The target is a 4,5-dioxygenase from Pseudomonadota.

Target sequence: MTSSDIATITGWHAHVYFDASSRDAAWAFRETIERRFGASVQLGRFHERLVGPHPTWSYQIAFEPTQFADVVPWLVLHHGALDVFLHPNTGDELRDHRDAAAWIGRSYTLNLDALTP

Starting nanobody, numbered sequentially along the chain: EVQLVESGGGLVQPGGSLRLSCAASGFPFRTYGMSWVRQAPGKGLEWIGRINGGGRTNYNPSLKSLVTISRDNSKNTLYLQMNSLRAEDTATYYCAKSKFAGYGYDDDEDYFDYWGQGTTVTVSS

Co-folded model of the target and the binder:
């Protein structure tokens, strides 16, 4: 590692994945995240449709690197049966989703064609 | 220190075109979504649209046919191209930085933590 590539991370996204059968659990989890973290995170809309590269329904949690040590361990311990896709934001959207993906729970195949310019 | 400086405003005749610029500094520009917002005299704020770091745009449906947002990440500059300008497009135009880095979707809400001082566009017949 010839430079600190960690310094290129200016934020993080965690995407909570769900479907019709887990919808109520995903909504309850979203409410818990809002109460626990408040303005420290940005919660995206509760998407009961496919958006972006995500192969199932989802909502986004956006947070700054200074919140990583609070948010990520909490998600690891509390995600239950919901699966979470975690990636950094470095300015290279495709690499962030393809090469820097992390999964809490099961992993999924992303629709990466949705990220082409 | 985050700074956003708009430029390119001025007087333009109806039907004309204008390109506004927003010079950004003090943060990793390429990783943040950016928005244009305007305020006509005596009116509230009207969101025009946003562009994520990768260049995907989302527009206010009422303005979609009139505007194009672009960015040049190598120059840390956000642009608003406006065409077929009308008197009702007279406003102060602001650029705004999303609080959180990353890539949003077309119906996600956004929070802004920094705003420019604005540049005034006057469309006069």
């Amino acid at each position: 590692m010839t430079s600190s590539d960690i310094a290129t991370i200016t934020g993080w996204h965690a995407h909570v994945y769900f479907d019709a059968s887990s919808r109520d659990a995903a909504w309850a989890f979203r409410e818990t995240i809002e109460r626990r973290f408040g303005a420290s995170v940005q919660l995206g809309r509760f998407h009961e449709r496919l958006v972006g590269p995500h192969p199932t329904w989802s909502y986004q949690i956006a947070f700054e690197p200074t919140q990583f040590a609070d948010v990520v361990p909490w998600l690891v311990l509390h995600h239950g049966a919901l699966d979470v896709f975690l990636h950094p934001n470095t300015g290279d959207e495709l690499r962030d989703h393809r090469d820097a993906a992390a999964w809490i729970g099961r992993s999924y195949t992303l629709n990466l064609d949705a990220l082409t310019p | 220190e985050v700074q956003l400086v708009e430029s390119g405003g001025g007087l333009v005749q109806p039907g004309g075109s204008l390109r506004l610029s927003c010079a950004a500094s003090g943060f990793p520009f390429r990783t943040y979504g950016m928005s244009w917002v305007r305020q006509a005299p005596g009116k509230g704020l009207e969101w025009i649209g946003r562009i994520n770091g990768g260049g995907r745009t989302n527009y206010n449906p009422s303005l979609k046919s009139l505007v194009t947002i672009s960015r040049d990440n190598s120059k840390n500059t956000l642009y608003l191209q406006m065409n077929s300008l009308r008197a009702e497009d007279t406003a102060t135009y602001y650029c705004a930085k999303s609080k959180f880095a990353g890539y949003g979707y077309d119906d996600d809400e956004d929070y802004f933590d920094y705003w420019g001082q604005g540049t005034t566009v006057t469309v006069s017949s």

All structures and effects on binding are computational predictions rather than measurements.

## Variant 1

Neither G53 in the binder's CDR2 nor Y111 in its CDR3 makes steady contact with the target. What do G53I and Y111D do?

The variant scores far above the start and becomes the template for further swaps. D111 forms a salt bridge with target R45, while I53 grazes target N89 and G91. Binder K99 and F100 also gain contacts with target Q42 and L43, respectively. The new charge pair is the likeliest contributor, though neither swap is tested alone.

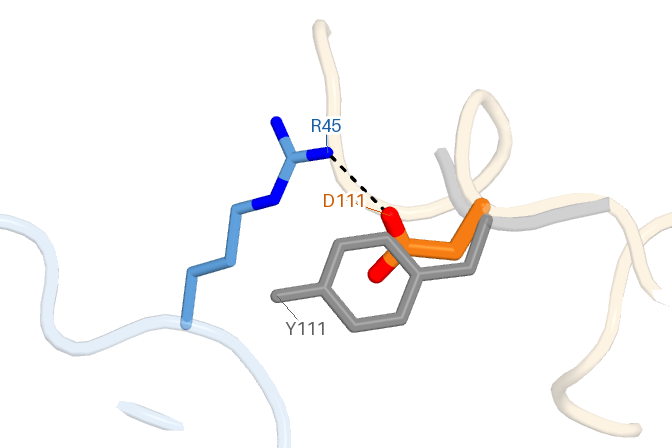
Y111D beside target R45, with the old binder laid onto the new pose (old side chain gray, new orange, target blue). Only one of the repeated predictions is pictured each time, with dashes for its possible hydrogen bonds; a bond that most other predictions lack is treated as absent in the text.

## Variant 2

Binder N52 hydrogen-bonds to target E93, I53 grazes target N89 and G91, and the A101 backbone bonds to target H13. How do N52Y, I53Y and A101S fare?

They score far below the template. No reliable pose is predicted, so contacts cannot explain the drop, although two adjacent tyrosines may crowd CDR2.

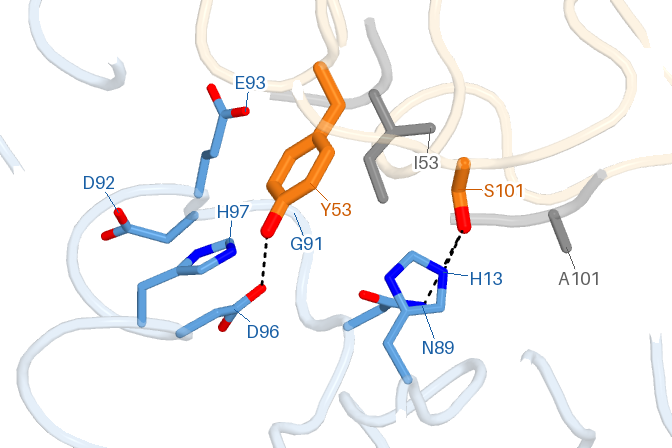
I53Y and A101S, with target residues including H13, N89 and G91.

## Variant 3

Binder T31 rests against target T10, while I53 and G102 lightly touch target N89, along with G91 and H13, respectively. What follows from T31S, I53T and G102N?

This variant scores below the template. S31, T53 and N102 make only slight contact, and despite gains elsewhere, binder Y103 loses its hydrogen bonds to the backbone of target G91 and D92. The swaps may unsettle that tyrosine.

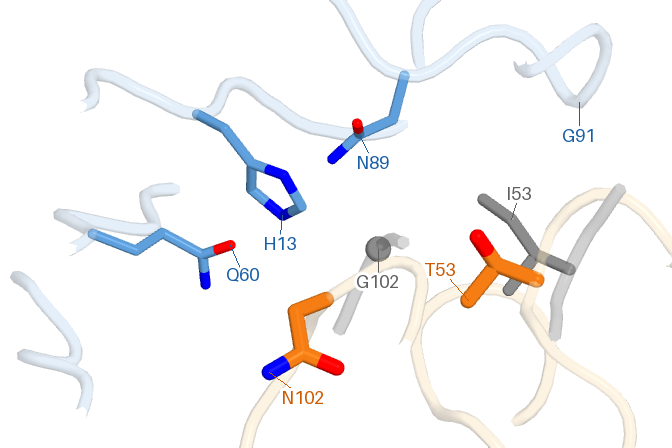
G102N and I53T among target H13, Q60, N89 and G91.

## Variant 4

Binder F100 lies against target Q42 and L43, Y103 hydrogen-bonds to target D96 and the G91–E93 backbone, and D108 brushes target R45. What happens with F100N, Y103F and D108Y?

The result falls far below the template, with no dependable pose. Losing both the nonpolar bulk at 100 and the hydroxyl at 103 is a plausible cause.

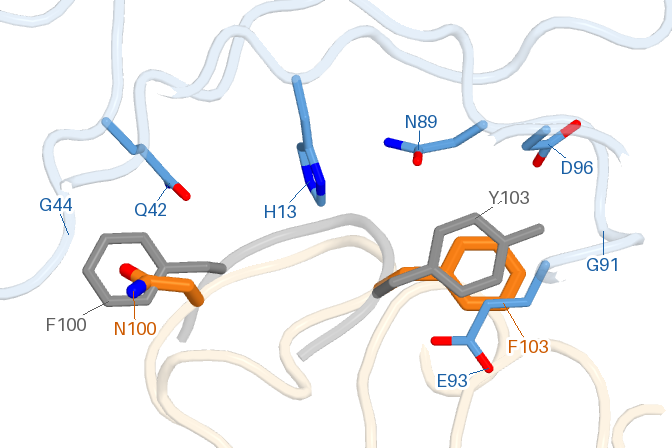
Y103F and F100N, with target residues including Q42, G91, E93 and D96.

## Variant 5

Binder R30 in CDR1 has no steady partner, N52 hydrogen-bonds to target E93, and the K99 backbone bonds to target Q42. Where do R30K, N52I and K99N land?

They score above the template, and all three carry forward. K30 and I52 just reach target T10 and E93, respectively, and N99 keeps the backbone bond. Binder F100 gains contact with target H13 and A62, and binder Y105 with target L115. This added packing may outweigh the lost hydrogen bond.

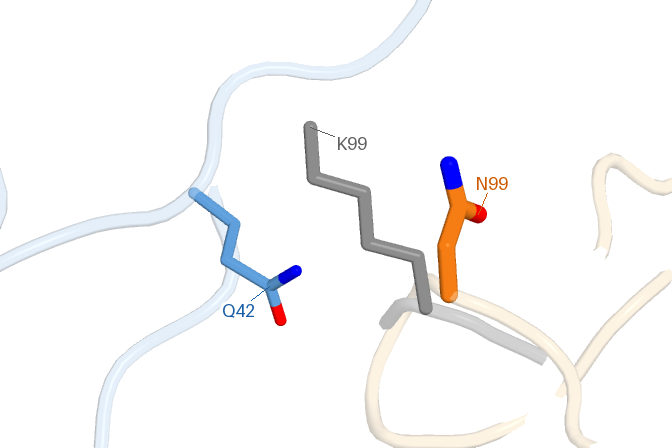
K99N beside target Q42.

## Variant 6

Binder I53 now sits against target N89, N99 bonds to target Q42, and Y103 nestles among target H87, N89, G91, E93, D96 and H97. What comes of I53S, N99E and Y103N?

This combination scores far below the template and cannot be placed confidently. Asparagine is probably too short to reproduce the tyrosine's packing and hydrogen bonds, though the other swaps may contribute.

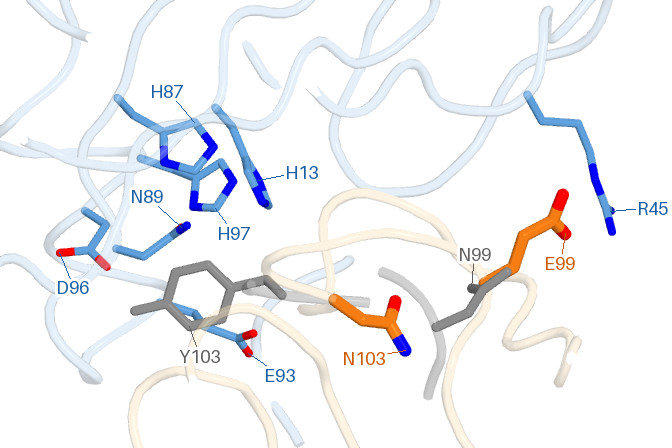
Y103N and N99E, with target residues including R45, H87, D96 and H97.

## Variant 7

Binder I52 skims target E93, N99 bonds to target Q42, and F100 contacts target H13, Q42–G44, Q60 and A62. What do I52N, N99K and F100L do?

The variant scores above the template and replaces it. N52 regains its hydrogen bond to target E93, K99 keeps the backbone bond, and L100 covers target Q42–G44 and Q60. New hydrogen bonds join binder Y32, R56 and Y103 to target Q42, A114 and Q60, respectively, although binder I53 and Y105 lose some contacts. The smaller leucine may let the loops settle better, but it is not separated from the two reversions.

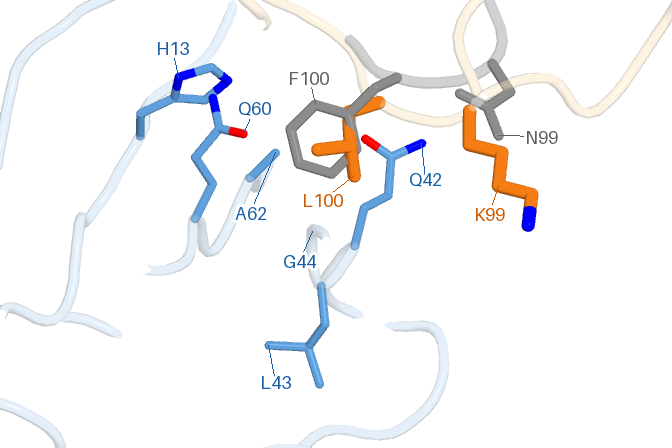
F100L and N99K, with target residues including Q42, L43, G44 and Q60.

## Variant 8

Binder L100 covers target Q42–G44 and Q60, the A101 backbone bonds to target H13 and Q42, and G104 grazes target Q60. How do L100I, A101P and G104S compare?

They score about level with the template, which stays. I100 and S104 keep the same partners, and P101 retains the bond to target H13 while leaning on Q42 and A62. That packing may offset the hydrogen bonds lost at target Q42.

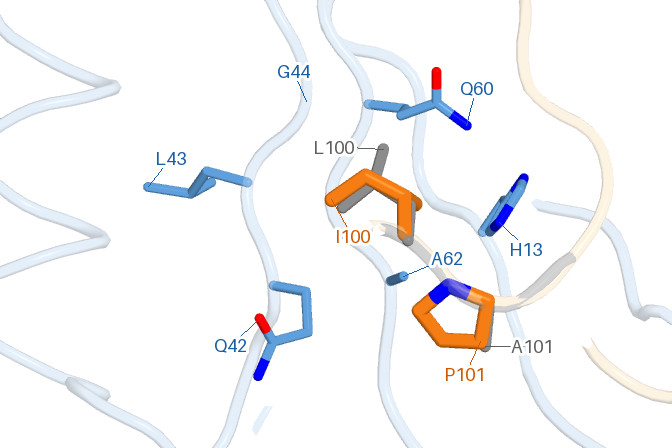
L100I and A101P, with target residues including H13, Q42, Q60 and A62.

## Variant 9

Binder D107 forms salt bridges with target R45 and R49, D111 pairs with R45, and D108 brushes it. What is the effect of D107E, D108W and D111Q?

The variant scores below the template. E107 and W108 have no steady contact, and Q111 touches target R45 without a charge to pair with it. The lost salt bridges probably matter, and here glutamate's charge alone does not preserve those at 107.

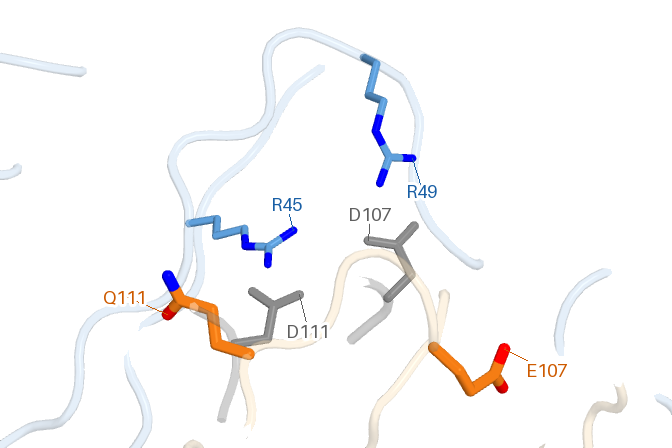
D107E and D111Q beside target R45 and R49.

## Variant 10

Binder R56 in CDR2 pairs with target E93, bonds to the target A114 backbone and rests on L115. Binder K99 bonds to target Q42, and D107 pairs with target R45 and R49. What about R56H, K99Q and D107Y?

Together they score far below the template. H56 still reaches target E93 and L115, and Q99 keeps its backbone bond, but Y107 disengages. Losing salt bridges in two loops likely explains the drop.

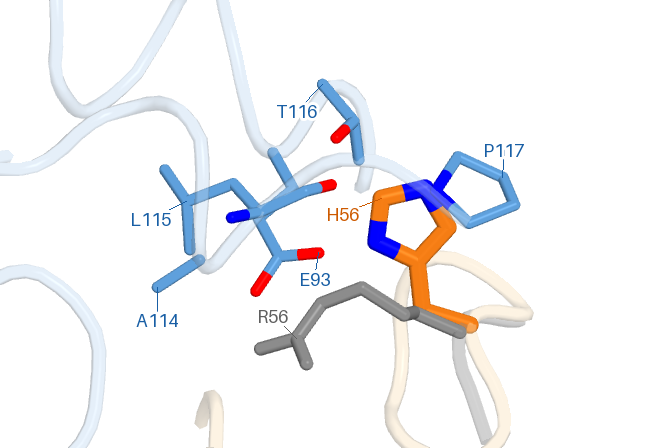
R56H with target E93 and A114–P117.

## Variant 11

Binder R56 links target E93, A114 and L115, L100 lies over target Q42–G44 and Q60, and D108 skims target R45. How do R56Y, L100V and D108E fare?

They land far below the template, without a trustworthy pose. Tyrosine lacks arginine's charge and valine has less reach than leucine, and either could be responsible.

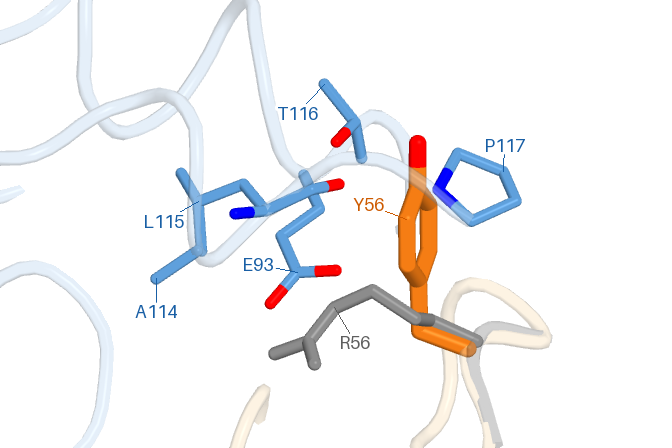
R56Y laid onto the template's pose, with target E93 and A114–P117.

## Variant 12

Binder T31 touches target T10, R56 pairs with target E93, and Y105 lies along target V51, G52, H54 and Q60, hydrogen-bonding to H54. What do T31F, R56S and Y105R bring?

The score is far below the template's. F31 still meets target T10, but S56 has no steady partner and R105 only grazes target G52 and A114. The loss of both a salt bridge and aromatic packing is the likely reason.

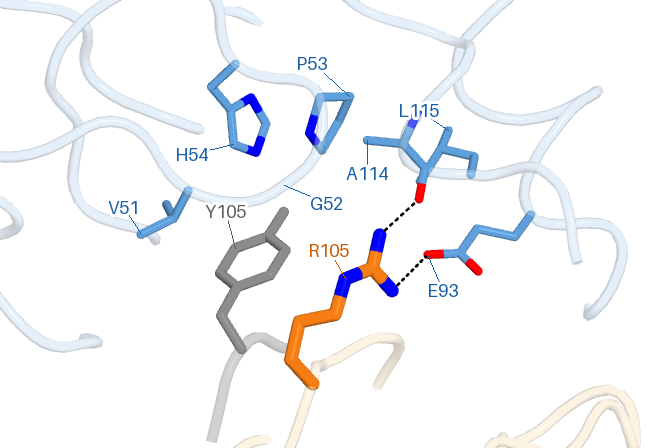
Y105R, with target residues including V51–H54 and A114.

## Variant 13

Binder I53 lightly touches target N89 and G91, and the A101 backbone bonds to target H13 and Q42. Where do I53N and A101S place the design?

It scores below the template. S101 keeps both backbone bonds and adds a hydrogen bond to target Q42, but N53 loses contact and binder R56 releases the target A114 backbone. The extra bond apparently fails to offset looser CDR2 contacts.

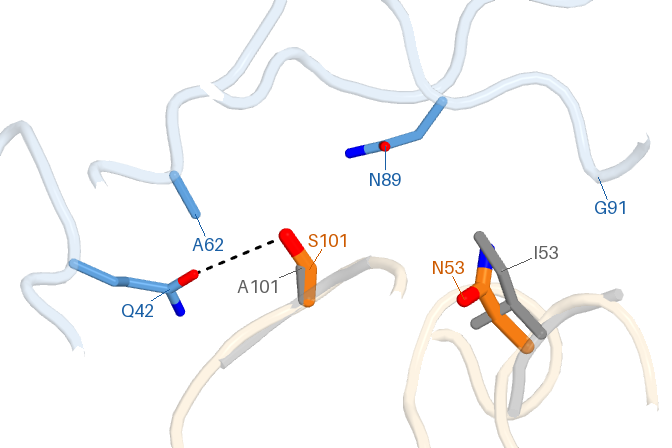
A101S and I53N with target Q42, A62, N89 and G91.

## Variant 14

With binder I53 skimming target N89 and G91, and L100 against target Q42–G44 and Q60, what do I53T and L100Y do?

This pair scores far below the template. T53 makes no steady contact, Y100 retains only target G44, and binder Y32 and Y103 lose some hydrogen bonds. Since phenylalanine fits at 100 in earlier templates, the added hydroxyl may be more troublesome than the ring, though I53T could share the blame.

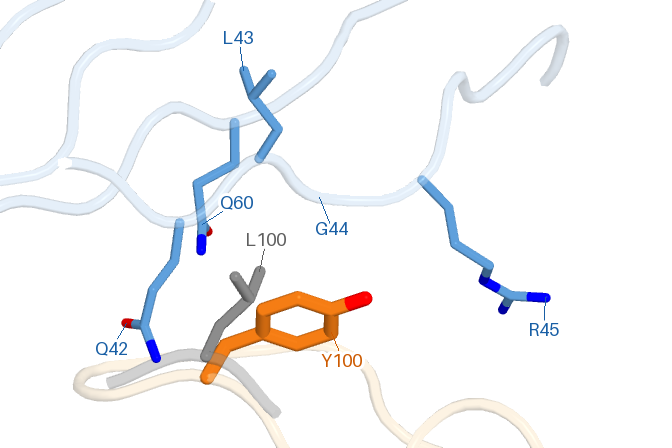
L100Y beside target Q42–R45 and Q60.

## Variant 15

Binder R56 engages target E93, A114 and L115, while G104 just reaches target Q60. What results from R56S and G104Y?

The variant falls far below the template. S56 offers only a hydrogen bond to target E93, and Y104 finds no steady partner. Binder N52 and Y103 lose their bonds to that glutamate, though binder Y105 gains one. Lost charge and added bulk may both rearrange this network.

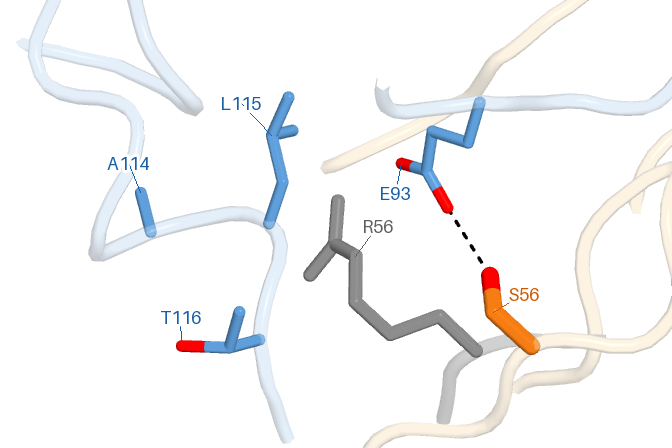
R56S with target E93 and A114–T116.

## Variant 16

Binder I53 brushes target N89 and G91, L100 covers target Q42–G44 and Q60, and G102 grazes target H13 and N89. How do I53R, L100R and G102D compare?

They score far below the template, and the pose is uncertain. Placing charges at these previously neutral positions may cost hydration without supplying suitable partners.

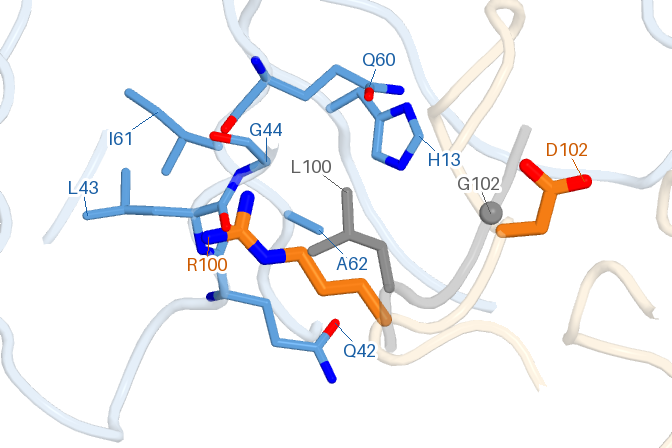
L100R and G102D laid onto the template's pose, with target residues including H13, Q42 and Q60.

## Variant 17

Binder Y103 hydrogen-bonds to target Q60, G91–E93 and D96, Y105 bonds to target H54, and D111 pairs with target R45. What happens with Y103F, Y105V and D111E?

The design scores far below the template. F103 keeps some packing but no hydrogen bonds, and V105 meets target H47, V51 and Q60 but not H54. E111 retains its salt bridge to target R45, while binder D107 loses its own and D108 gains one to target R49. The missing tyrosine hydroxyls are the likeliest cause.

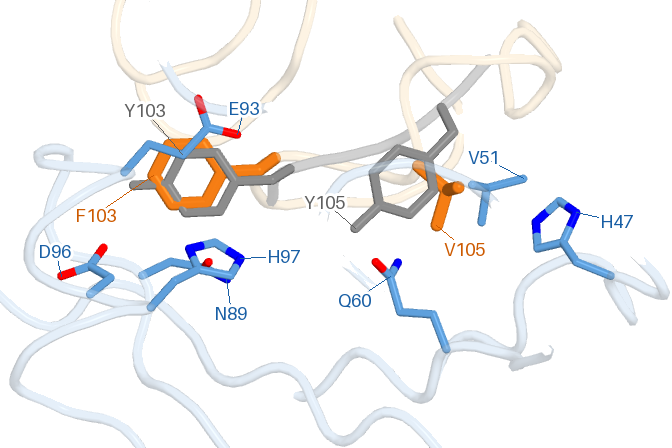
Y103F and Y105V, with target residues including V51, Q60, E93 and D96.

## Variant 18

Binder Y32 hydrogen-bonds to target Q42, L100 rests on target Q42–G44 and Q60, and Y103 fills the site around target E93 and D96. What do Y32E, L100I and Y103H give?

They score far below the template, with no reliable pose. Because I100 is tolerated in variant 8, suspicion falls on the two lost tyrosines.

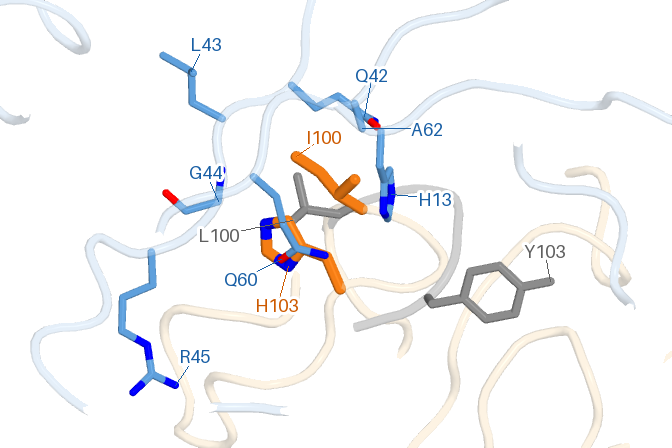
Y103H and L100I laid onto the template's pose, with target residues including H13, Q42 and Q60.

## The overall picture

The best design is variant 7, which carries R30K, G53I, F100L and Y111D and scores far above the start, with a confidently predicted interface.

Its sequence: EVQLVESGGGLVQPGGSLRLSCAASGFPFKTYGMSWVRQAPGKGLEWIGRINIGGRTNYNPSLKSLVTISRDNSKNTLYLQMNSLRAEDTATYYCAKSKLAGYGYDDDEDDFDYWGQGTTVTVSS

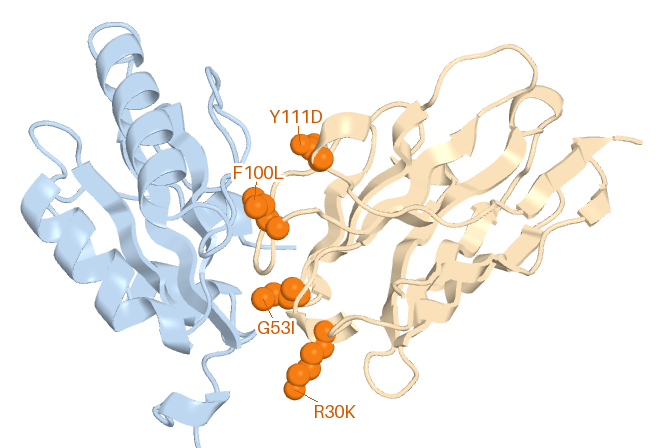
The final complex, with the target pale blue, the binder pale orange and side chains that differ from the start as orange spheres.

The predictions favor an interface built around the binder's CDR3, although grouped swaps leave individual contributions inferred. Tyrosine suits 103, where it packs and hydrogen-bonds around target G91–E93 and D96, and 105, where it meets target H54. Position 100 favors a medium nonpolar side chain such as leucine over target Q42–G44, and aspartates at 107 and 111 complement the target's R45 and R49 patch.

In CDR2, the predictions favor arginine at 56 opposite target E93, and isoleucine at 53 despite its light contact. They disfavor combinations that remove these salt bridges, replace Y103 or Y105, or put a polar or charged side chain at 100.